Fitting a nanobody to a tetratricopeptide repeat protein

The starting design is a nanobody that sets all three CDR loops, and a little of its framework, against the helices and connecting loops of a tetratricopeptide repeat protein from Bacteroidota. The structures and binding outcomes here all come from computation, and none has been measured.

Target sequence: MSSRLEKLQAFLQENPTDAFLIFALAKEFEKTGDQSRAAAQYEKLVREIPDYVGTYYHFGKLLESMGQAEQAIQMYQAGMEIAKTQGDQHAFSELAGAKLGLTDD

Starting binder: QLQLVETGGGLVKPGGSLRLSCVVSGFTSRYYEYAWVRQAPGKELEWVSSITSHSGNTYYEDSVKGRFTISTDNAKNTLYLQMSSLKPEDTAVYYCARLDYMDYDYDYWGQGTQVTVSS

The two are predicted to dock like this:
């Protein structure tokens, strides 16, 4: 498998709770088509590092691609609440747009 | 409008030191990650070092670990790469880059600064 995956896993051995590394690992699994392992990493982020707002947008998009629109909406909503608490208007706007795309027409 | 500008490159003898700076102006997000990437003559781009915005952890390519230090000064919106024990193989154009968490790709790059390590 790619040297990027091996390097991410090595870095995670040194810093197993680094939100960006867990997120990057999820993205690498998505890139290789391993949706189940990608989802497991996003679930770890939601459970253990719930204030990492990037999780909610990307996990929501993965859930959409897996046909789980209701769960995607829940992720976008949760992310909007986190973004609002953090004053992150950009993340809030992106999450709101993604949620609207699933509930509007 | 986001802009990244690298400075601090130059000609240095083996064993010498340089500090590269990258001034970031414009919009910045809490979860954008920054990196130094280099390109030696005739070679592909090589990731050198990253600093994560959430945890502040630093990561290094094996060949520079122990010799290079990445850091930030958030008050100045500046990313640094302190390079020491420089070797001829470190000769490259060095870029600072930002990872966009929405695209998960390096979407903003500086113009690059030349580092030349030569006797």
């Amino acid at each position: 498998m790619s040297s990027r995956l091996e390097k991410l896993q090595a870095f995670l051995q040194e810093n197993p709770t680094d939100a960006f590394l867990i997120f990057a690992l999820a993205k690498e699994f998505e890139k290789t088509g391993d949706q189940s392992r990608a989802a497991a990493q996003y679930e770890k982020l939601v459970r253990e590092i719930p204030d990492y707002v990037g999780t909610y947008y990307h996990f929501g998009k993965l859930l959409e691609s897996m046909g789980q629109a209701e769960q995607a909406i829940q992720m976008y909503q949760a992310g909007m609440e986190i973004a609002k608490t953090q004053g992150d208007q950009h993340a809030f706007s992106e999450l709101a747009g993604a949620k609207l795309g699933l509930t509007d027409d | 409008q986001l802009q990244l500008v690298e400075t601090g490159g130059g000609l240095v003898k083996p064993g010498g030191s340089l500090r590269l700076s990258c001034v970031v102006s414009g919009f910045t997000s809490r979860y954008y990650e920054y990196a130094w990437v280099r390109q030696a003559p005739g070679k592909e781009l090589e990731w050198v070092s990253s600093i994560t915005s959430h945890s502040g952890n630093t990561y290094y390519e094996d060949s520079v670990k122990g010799r290079f230090t990445i850091s930030t000064d958030n008050a100045k919106n500046t990313l640094y790469l302190q390079m020491s024990s420089l070797k001829p193989e470190d000769t490259a154009v060095y870029y600072c880059a930002r990872l966009d968490y929405m695209d998960y790709d390096y979407d903003y790059w500086g113009q690059g600064t030349q580092v030349t390590v030569s006797s």

Residues are numbered sequentially along each chain, not by an antibody scheme. Binder residues E33, T52, L99 and Y104 surround the target's F20, while S55, N57 and Y59 of CDR2 hydrogen-bond to the target's D18. In CDR3, Y101 and M102 lie against target G54, Y57 and E94. Each step mutates the binder's best version so far, called the incumbent.

Step 1. What does D to E at position 105 do?

Result: Predicted binding is stronger, and this design becomes the incumbent. Neither acid at this CDR3 position makes lasting contact with the target. Elsewhere, binder H54 shifts its packing from target Y52 to I49, but the contacts do not clearly explain the gain.

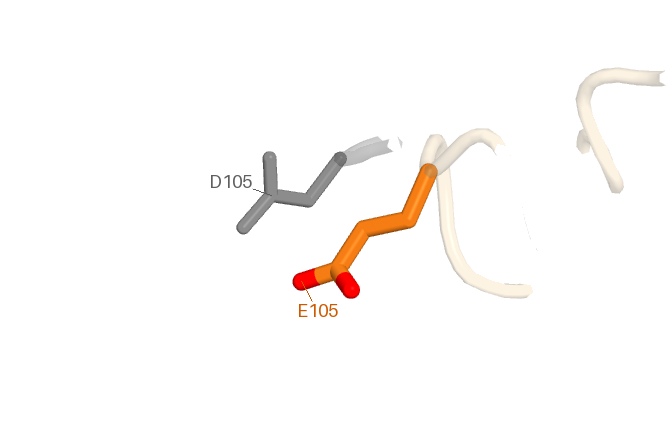
D to E at position 105, with the old side chain gray and the new one orange; target residues, blue in close-ups, are too distant to appear. The close-ups each come from a single predicted structure, whose polar contacts are dashed; some don't hold up in repeat predictions, and the text doesn't count them.

Step 2. What follows from S to T at position 29 with T to K at position 52?

Result: The pair comes out far behind in the prediction and is dropped. In the incumbent, S29 of CDR1 only grazes target D88, whereas T52 of CDR2 hydrogen-bonds to target D18 and rests on F20. The mutant cannot be placed reliably. Lysine may be too long for this spot despite the nearby acid, though either mutation could be responsible.

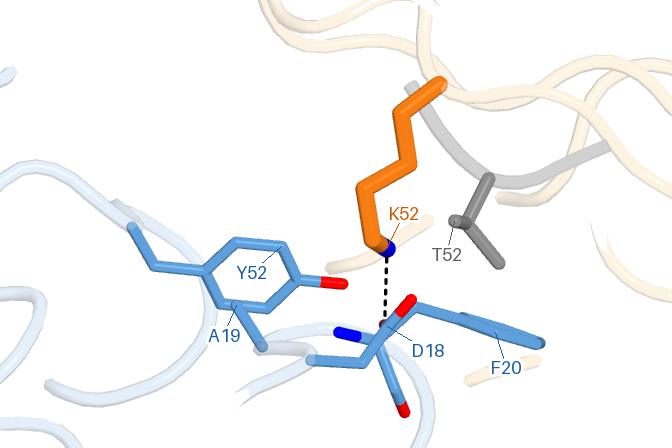
T to K at position 52, with target D18, A19, F20 and Y52.

Step 3. How does the binder fare with Y to D at position 31 and N to R at position 57?

Result: Predicted binding is much weaker, so the incumbent stays. Binder Y31 hydrogen-bonds to target D51, and binder N57 to target N15 and D18. With no dependable structure for the mutant, the reasons are guesses: aspartate may repel D51, and arginine may overshoot the partners that the short amide reaches.

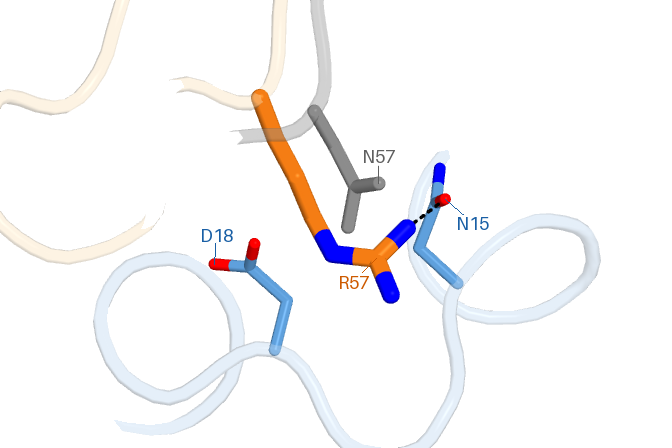
N to R at position 57, with target N15 and D18.

Step 4. What happens with Y to E at position 101?

Result: The mutation is expected to hurt and is not kept. This CDR3 tyrosine lies against target F23, V53 and G54 and hydrogen-bonds to D88. Where the glutamate would sit is uncertain, but it removes a ring and may bring a second negative charge close to the binder's own E33.

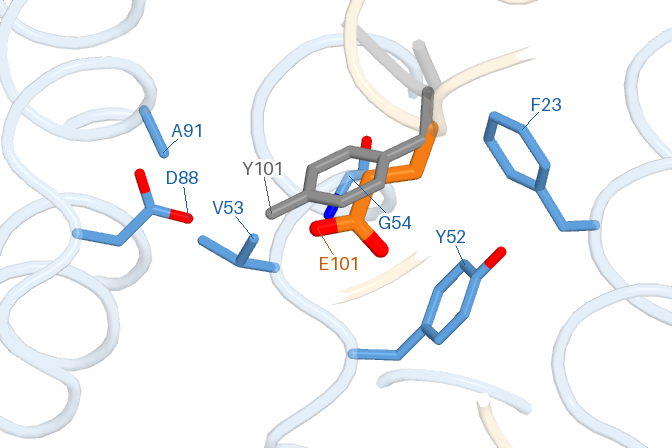
Y to E at position 101, among target F23, Y52, V53, G54 and D88.

Step 5. What about F to I at position 27?

Result: The prediction is roughly level, and the incumbent keeps F27. This CDR1 ring only brushes target G87 and D88, and isoleucine makes no persistent contact, so the position seems to contribute little directly.

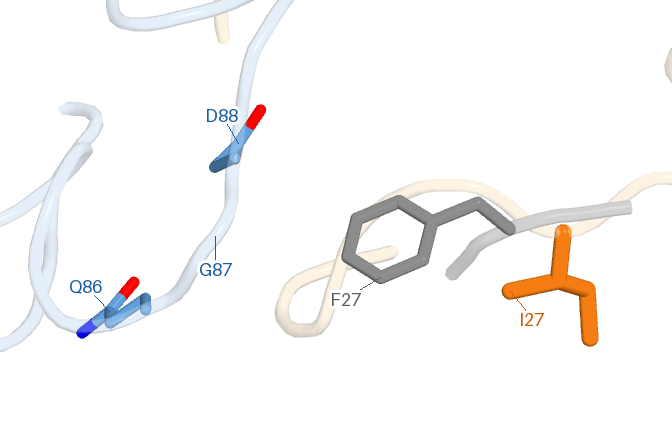
F to I at position 27, near target Q86, G87 and D88.

Step 6. What comes of Y to N at position 31 with M to F at position 102?

Result: This design comes out ahead in the prediction, and both mutations carry forward. Binder N31 gives up the tyrosine's bond to target D51, instead hydrogen-bonding to Q86 and D88 and touching V53. Binder F102 keeps the methionine's packing against target Y57, A91 and E94 and adds H90, though the backbone bond to H58 goes. An amide may suit the polar loop, and a flat ring may cover the helices better, but their effects cannot be separated.

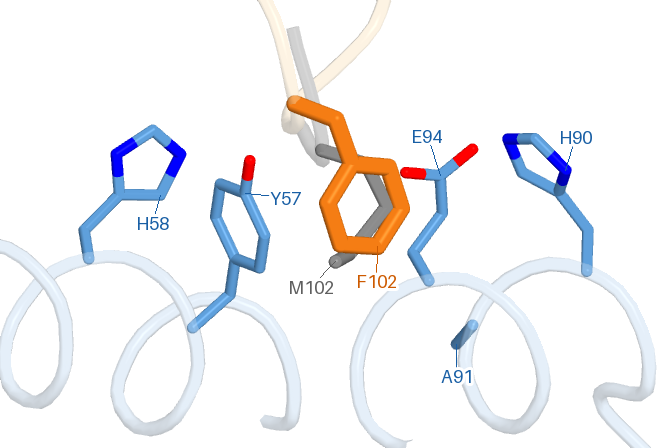
M to F at position 102, with target Y57, H58, H90, A91 and E94.

Step 7. What does Y to E at position 101 do in this incumbent?

Result: It is expected to hurt badly and is set aside. Glutamate keeps the contact with target G54 and the backbone bond to H58, but loses the tyrosine's packing and hydrogen bond with target Y52. Binder N31 also lets go of target V53, Q86 and D88. Binder E33 already bonds to Y52, so repulsion between neighbouring acids is again plausible.

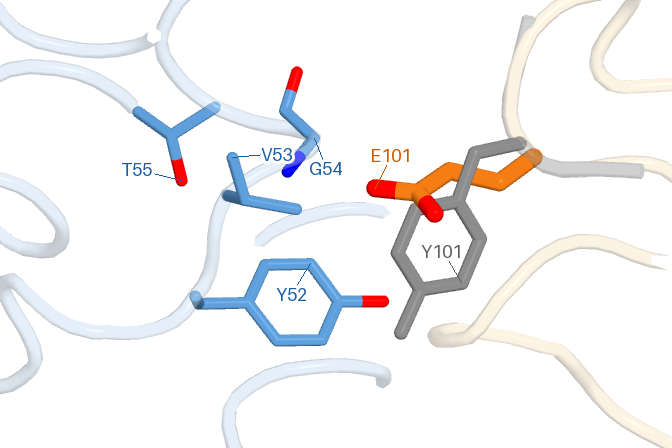
Y to E at position 101, beside target Y52, V53, G54 and T55.

Step 8. How do E to M at position 33 and H to Y at position 54 compare with the incumbent?

Result: Predicted binding is weaker, and neither is adopted. Binder M33 still touches target F20 but cannot replace the glutamate's hydrogen bond to Y52. Binder Y54 repeats the histidine's contacts with target A19, I49, D51 and Y52. The missing bond may be the cost, though the larger ring could also contribute.

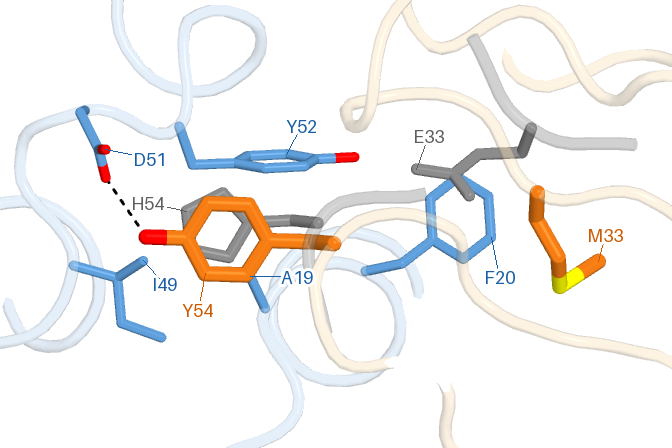
H to Y at position 54 and E to M at position 33, with target A19, F20, I49, D51 and Y52.

Step 9. What is the effect of Y to V at position 59?

Result: The design falls far behind in the prediction, and Y59 stays. This CDR2 tyrosine spans target F11, D18 and L21 while hydrogen-bonding to N15 and D18. The valine mutant has no trustworthy placement, probably because a short side chain without a hydroxyl can do neither job.

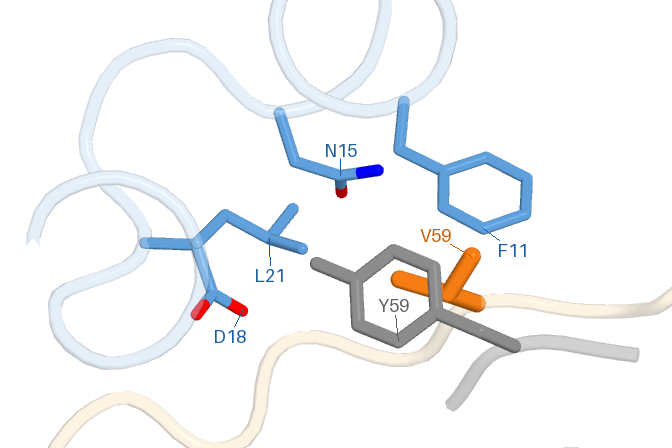
Y to V at position 59, with target F11, N15, D18 and L21.

Step 10. What if H to N at position 54 accompanies N to E at position 57?

Result: Modelled binding is far weaker, leaving the incumbent in place. Binder H54 covers target A19, I49, D51 and Y52, and binder N57 hydrogen-bonds to target D18. How the mutant sits is unresolved. Glutamate could repel D18, and asparagine could cover less surface than the histidine ring.

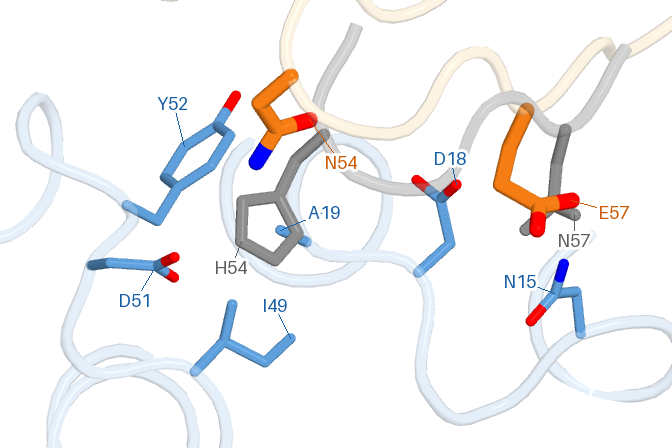
H to N at position 54 and N to E at position 57, with target N15, D18, A19, I49, D51 and Y52.

Step 11. How does Y to M at position 34 turn out?

Result: It comes out behind in the prediction and is discarded. Neither side chain at this CDR1 position steadily touches the target, so the contacts offer little explanation. The tyrosine may support the binder's own loops.

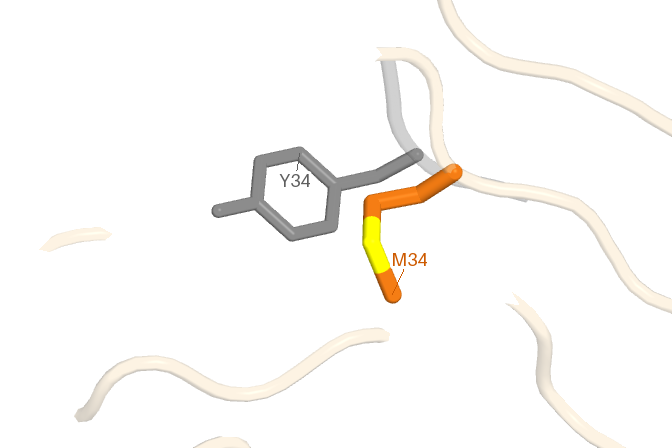
Y to M at position 34, with no target residue near enough to show.

Step 12. What do L to I at position 99 and Y to N at position 104 do together?

Result: They are expected to hurt, and the incumbent stands. Binder I99 meets target F20 as leucine does. Binder N104 retains target K27 but loses the tyrosine's packing on F23 and A24 and its hydrogen bond to R4. Reduced coverage of that helix is a plausible cause, although the isoleucine may share the blame.

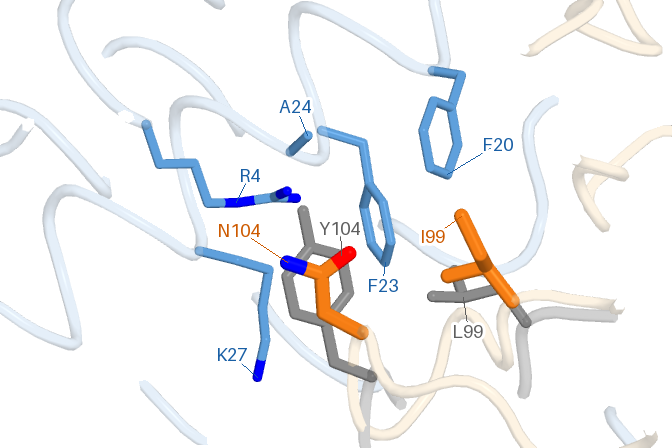
Y to N at position 104 and L to I at position 99, with target R4, F20, F23, A24 and K27.

Step 13. What happens with E to L at position 33 and Y to E at position 101?

Result: Predicted binding is stronger, and the pair enters the incumbent. Binder L33 stays against target F20 without bonding to Y52. Binder E101 hydrogen-bonds to Y52 and lies against both target rings, while binder F102 spreads onto target V53 and G54. Binder N31 loses its bonds to target Q86 and D88.

Step 7 makes the same mutation at 101 in the same incumbent, so the leucine accounts for the difference between those outcomes. A reasonable inference is that the area around target Y52 accommodates one binder acid but not two. Leucine's effect without E101 is untested.

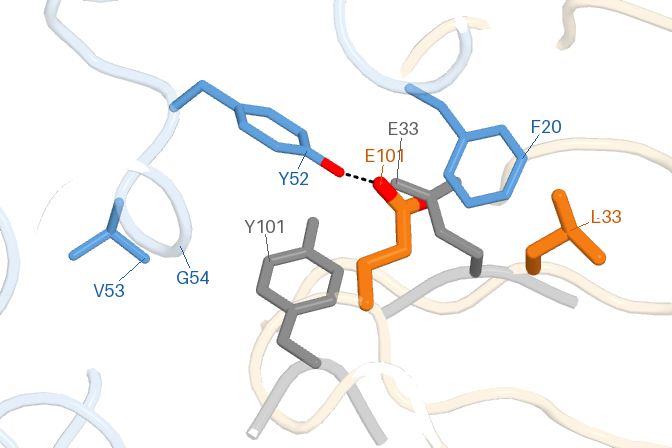
Y to E at position 101 and E to L at position 33, with target F20, Y52, V53 and G54.

Step 14. What about S to T at position 29 with E to S at position 101?

Result: The prediction puts this design far behind, and it is dropped. Binder S29 now hydrogen-bonds to the backbone of target Q86, and E101 engages target F20 and Y52. The mutant settles into no reliable arrangement. Serine may be too short to reach Y52, but T29 also features in the large loss at step 2 and remains a suspect.

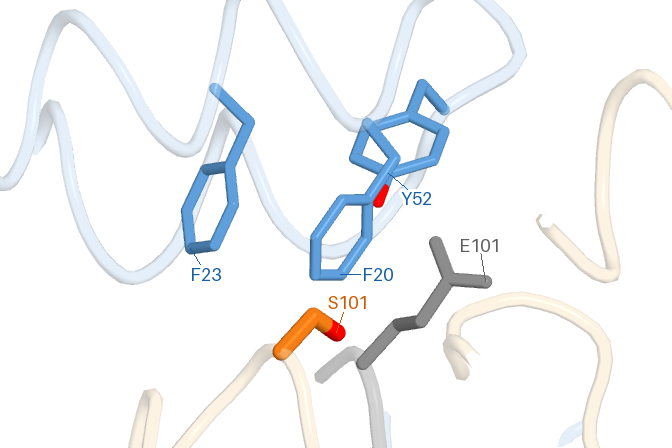
E to S at position 101, with target F20, F23 and Y52.

Step 15. How do D to N at position 103 and Y to F at position 104 fare?

Result: Predicted binding is much weaker, so neither carries forward. Binder D103 hydrogen-bonds to target H90, which N103 only skims. Binder F104 keeps the ring's contacts with target F20, F23, A24 and K27 but loses the bond to R4. Since that packing survives, one or both hydrogen bonds probably matter.

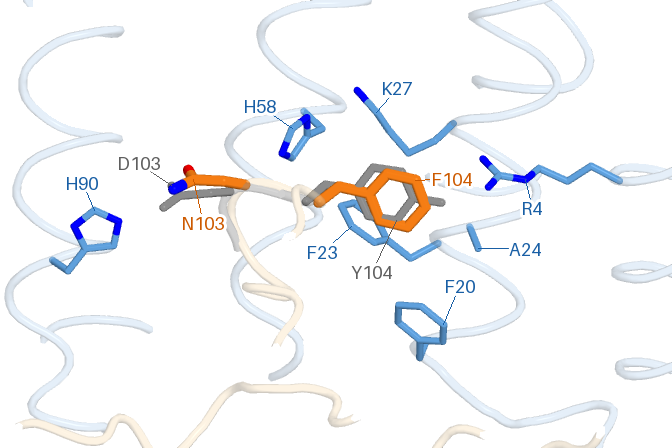
Y to F at position 104 and D to N at position 103, with target R4, F20, F23, K27 and H90.

Step 16. What follows from N to R at position 31 with Y to L at position 104?

Result: Predicted binding is about unchanged, and the incumbent is retained. Binder N31 hardly reaches target Y52, whereas arginine lies against it and forms a salt bridge with D51. Binder L104 holds target F23 and K27 but loses F20, A24 and the bond to R4. A gain may be offsetting a loss, or leucine may simply be adequate here.

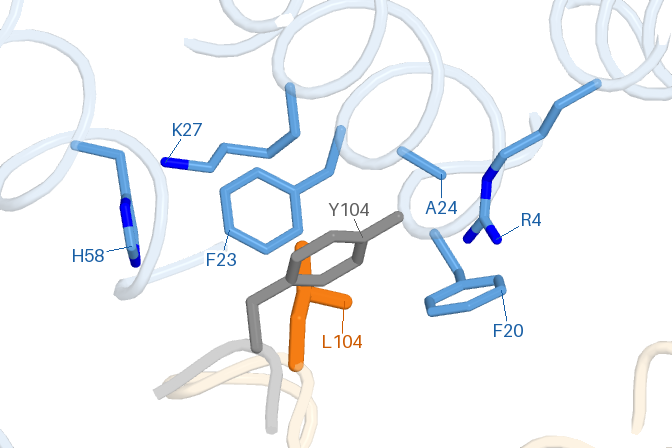
Y to L at position 104, with target R4, F20, F23, A24 and K27.

Step 17. What is the effect of R to N at position 30 with F to H at position 102?

Result: The pair is expected to hurt and is not kept. Binder N30 loses the arginine's salt bridge with target D88 and its contact with H90. Binder H102 holds none of the phenylalanine's contacts with target V53, G54, Y57, A91, E94 and L95, and the whole binder shifts. The more polar ring may suit this patch poorly, though the lost charge could matter too.

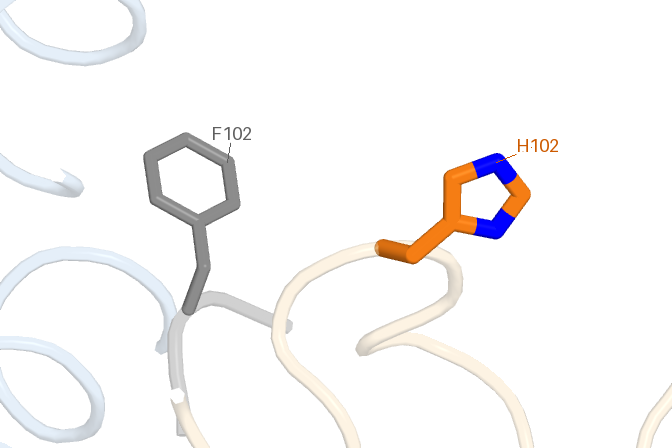
F to H at position 102, with the old binder overlaid on the new pose and no target residue near enough to show.

The best design overall is the one from step 13, which comes out far ahead of the start in the prediction, with moderate confidence in its modelled interface. It carries Y to N at position 31, E to L at position 33, Y to E at position 101, M to F at position 102 and D to E at position 105.

Final binder: QLQLVETGGGLVKPGGSLRLSCVVSGFTSRNYLYAWVRQAPGKELEWVSSITSHSGNTYYEDSVKGRFTISTDNAKNTLYLQMSSLKPEDTAVYYCARLDEFDYEYDYWGQGTQVTVSS

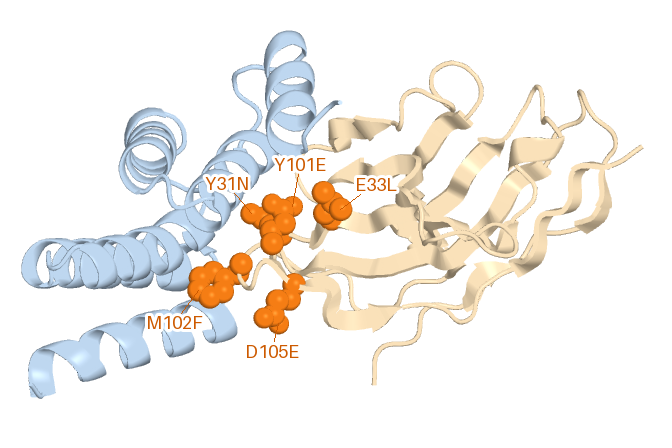
The final complex, with the target pale blue, the binder pale orange and side chains that differ from the start as orange spheres.

Against this target, the predictions favor enclosing F20 with binder L33, T52, Y59, E101 and Y104. They favor tyrosine at binder position 59, for both packing and hydrogen bonding, and short, neutral polar residues at 52 and 57 near target D18. In CDR3 they favor a nonpolar ring at 102 against target Y57 and A91, aspartate at 103 facing target H90, and tyrosine at 104 along target F23 and K27, although leucine is tolerated there alongside R31. Glutamate is preferred at 105 for no evident reason, and S29 and R30 hold the target loop around Q86 and D88. Many of these preferences rest on paired mutations and are tentative.

The predictions disfavor acids at both binder positions 33 and 101, valine at 59 and methionine at 34. With less certainty, they also argue against long charged side chains at 52 or 57, threonine at 29, histidine at 102, and giving up the hydrogen bonds of 103 and 104 together.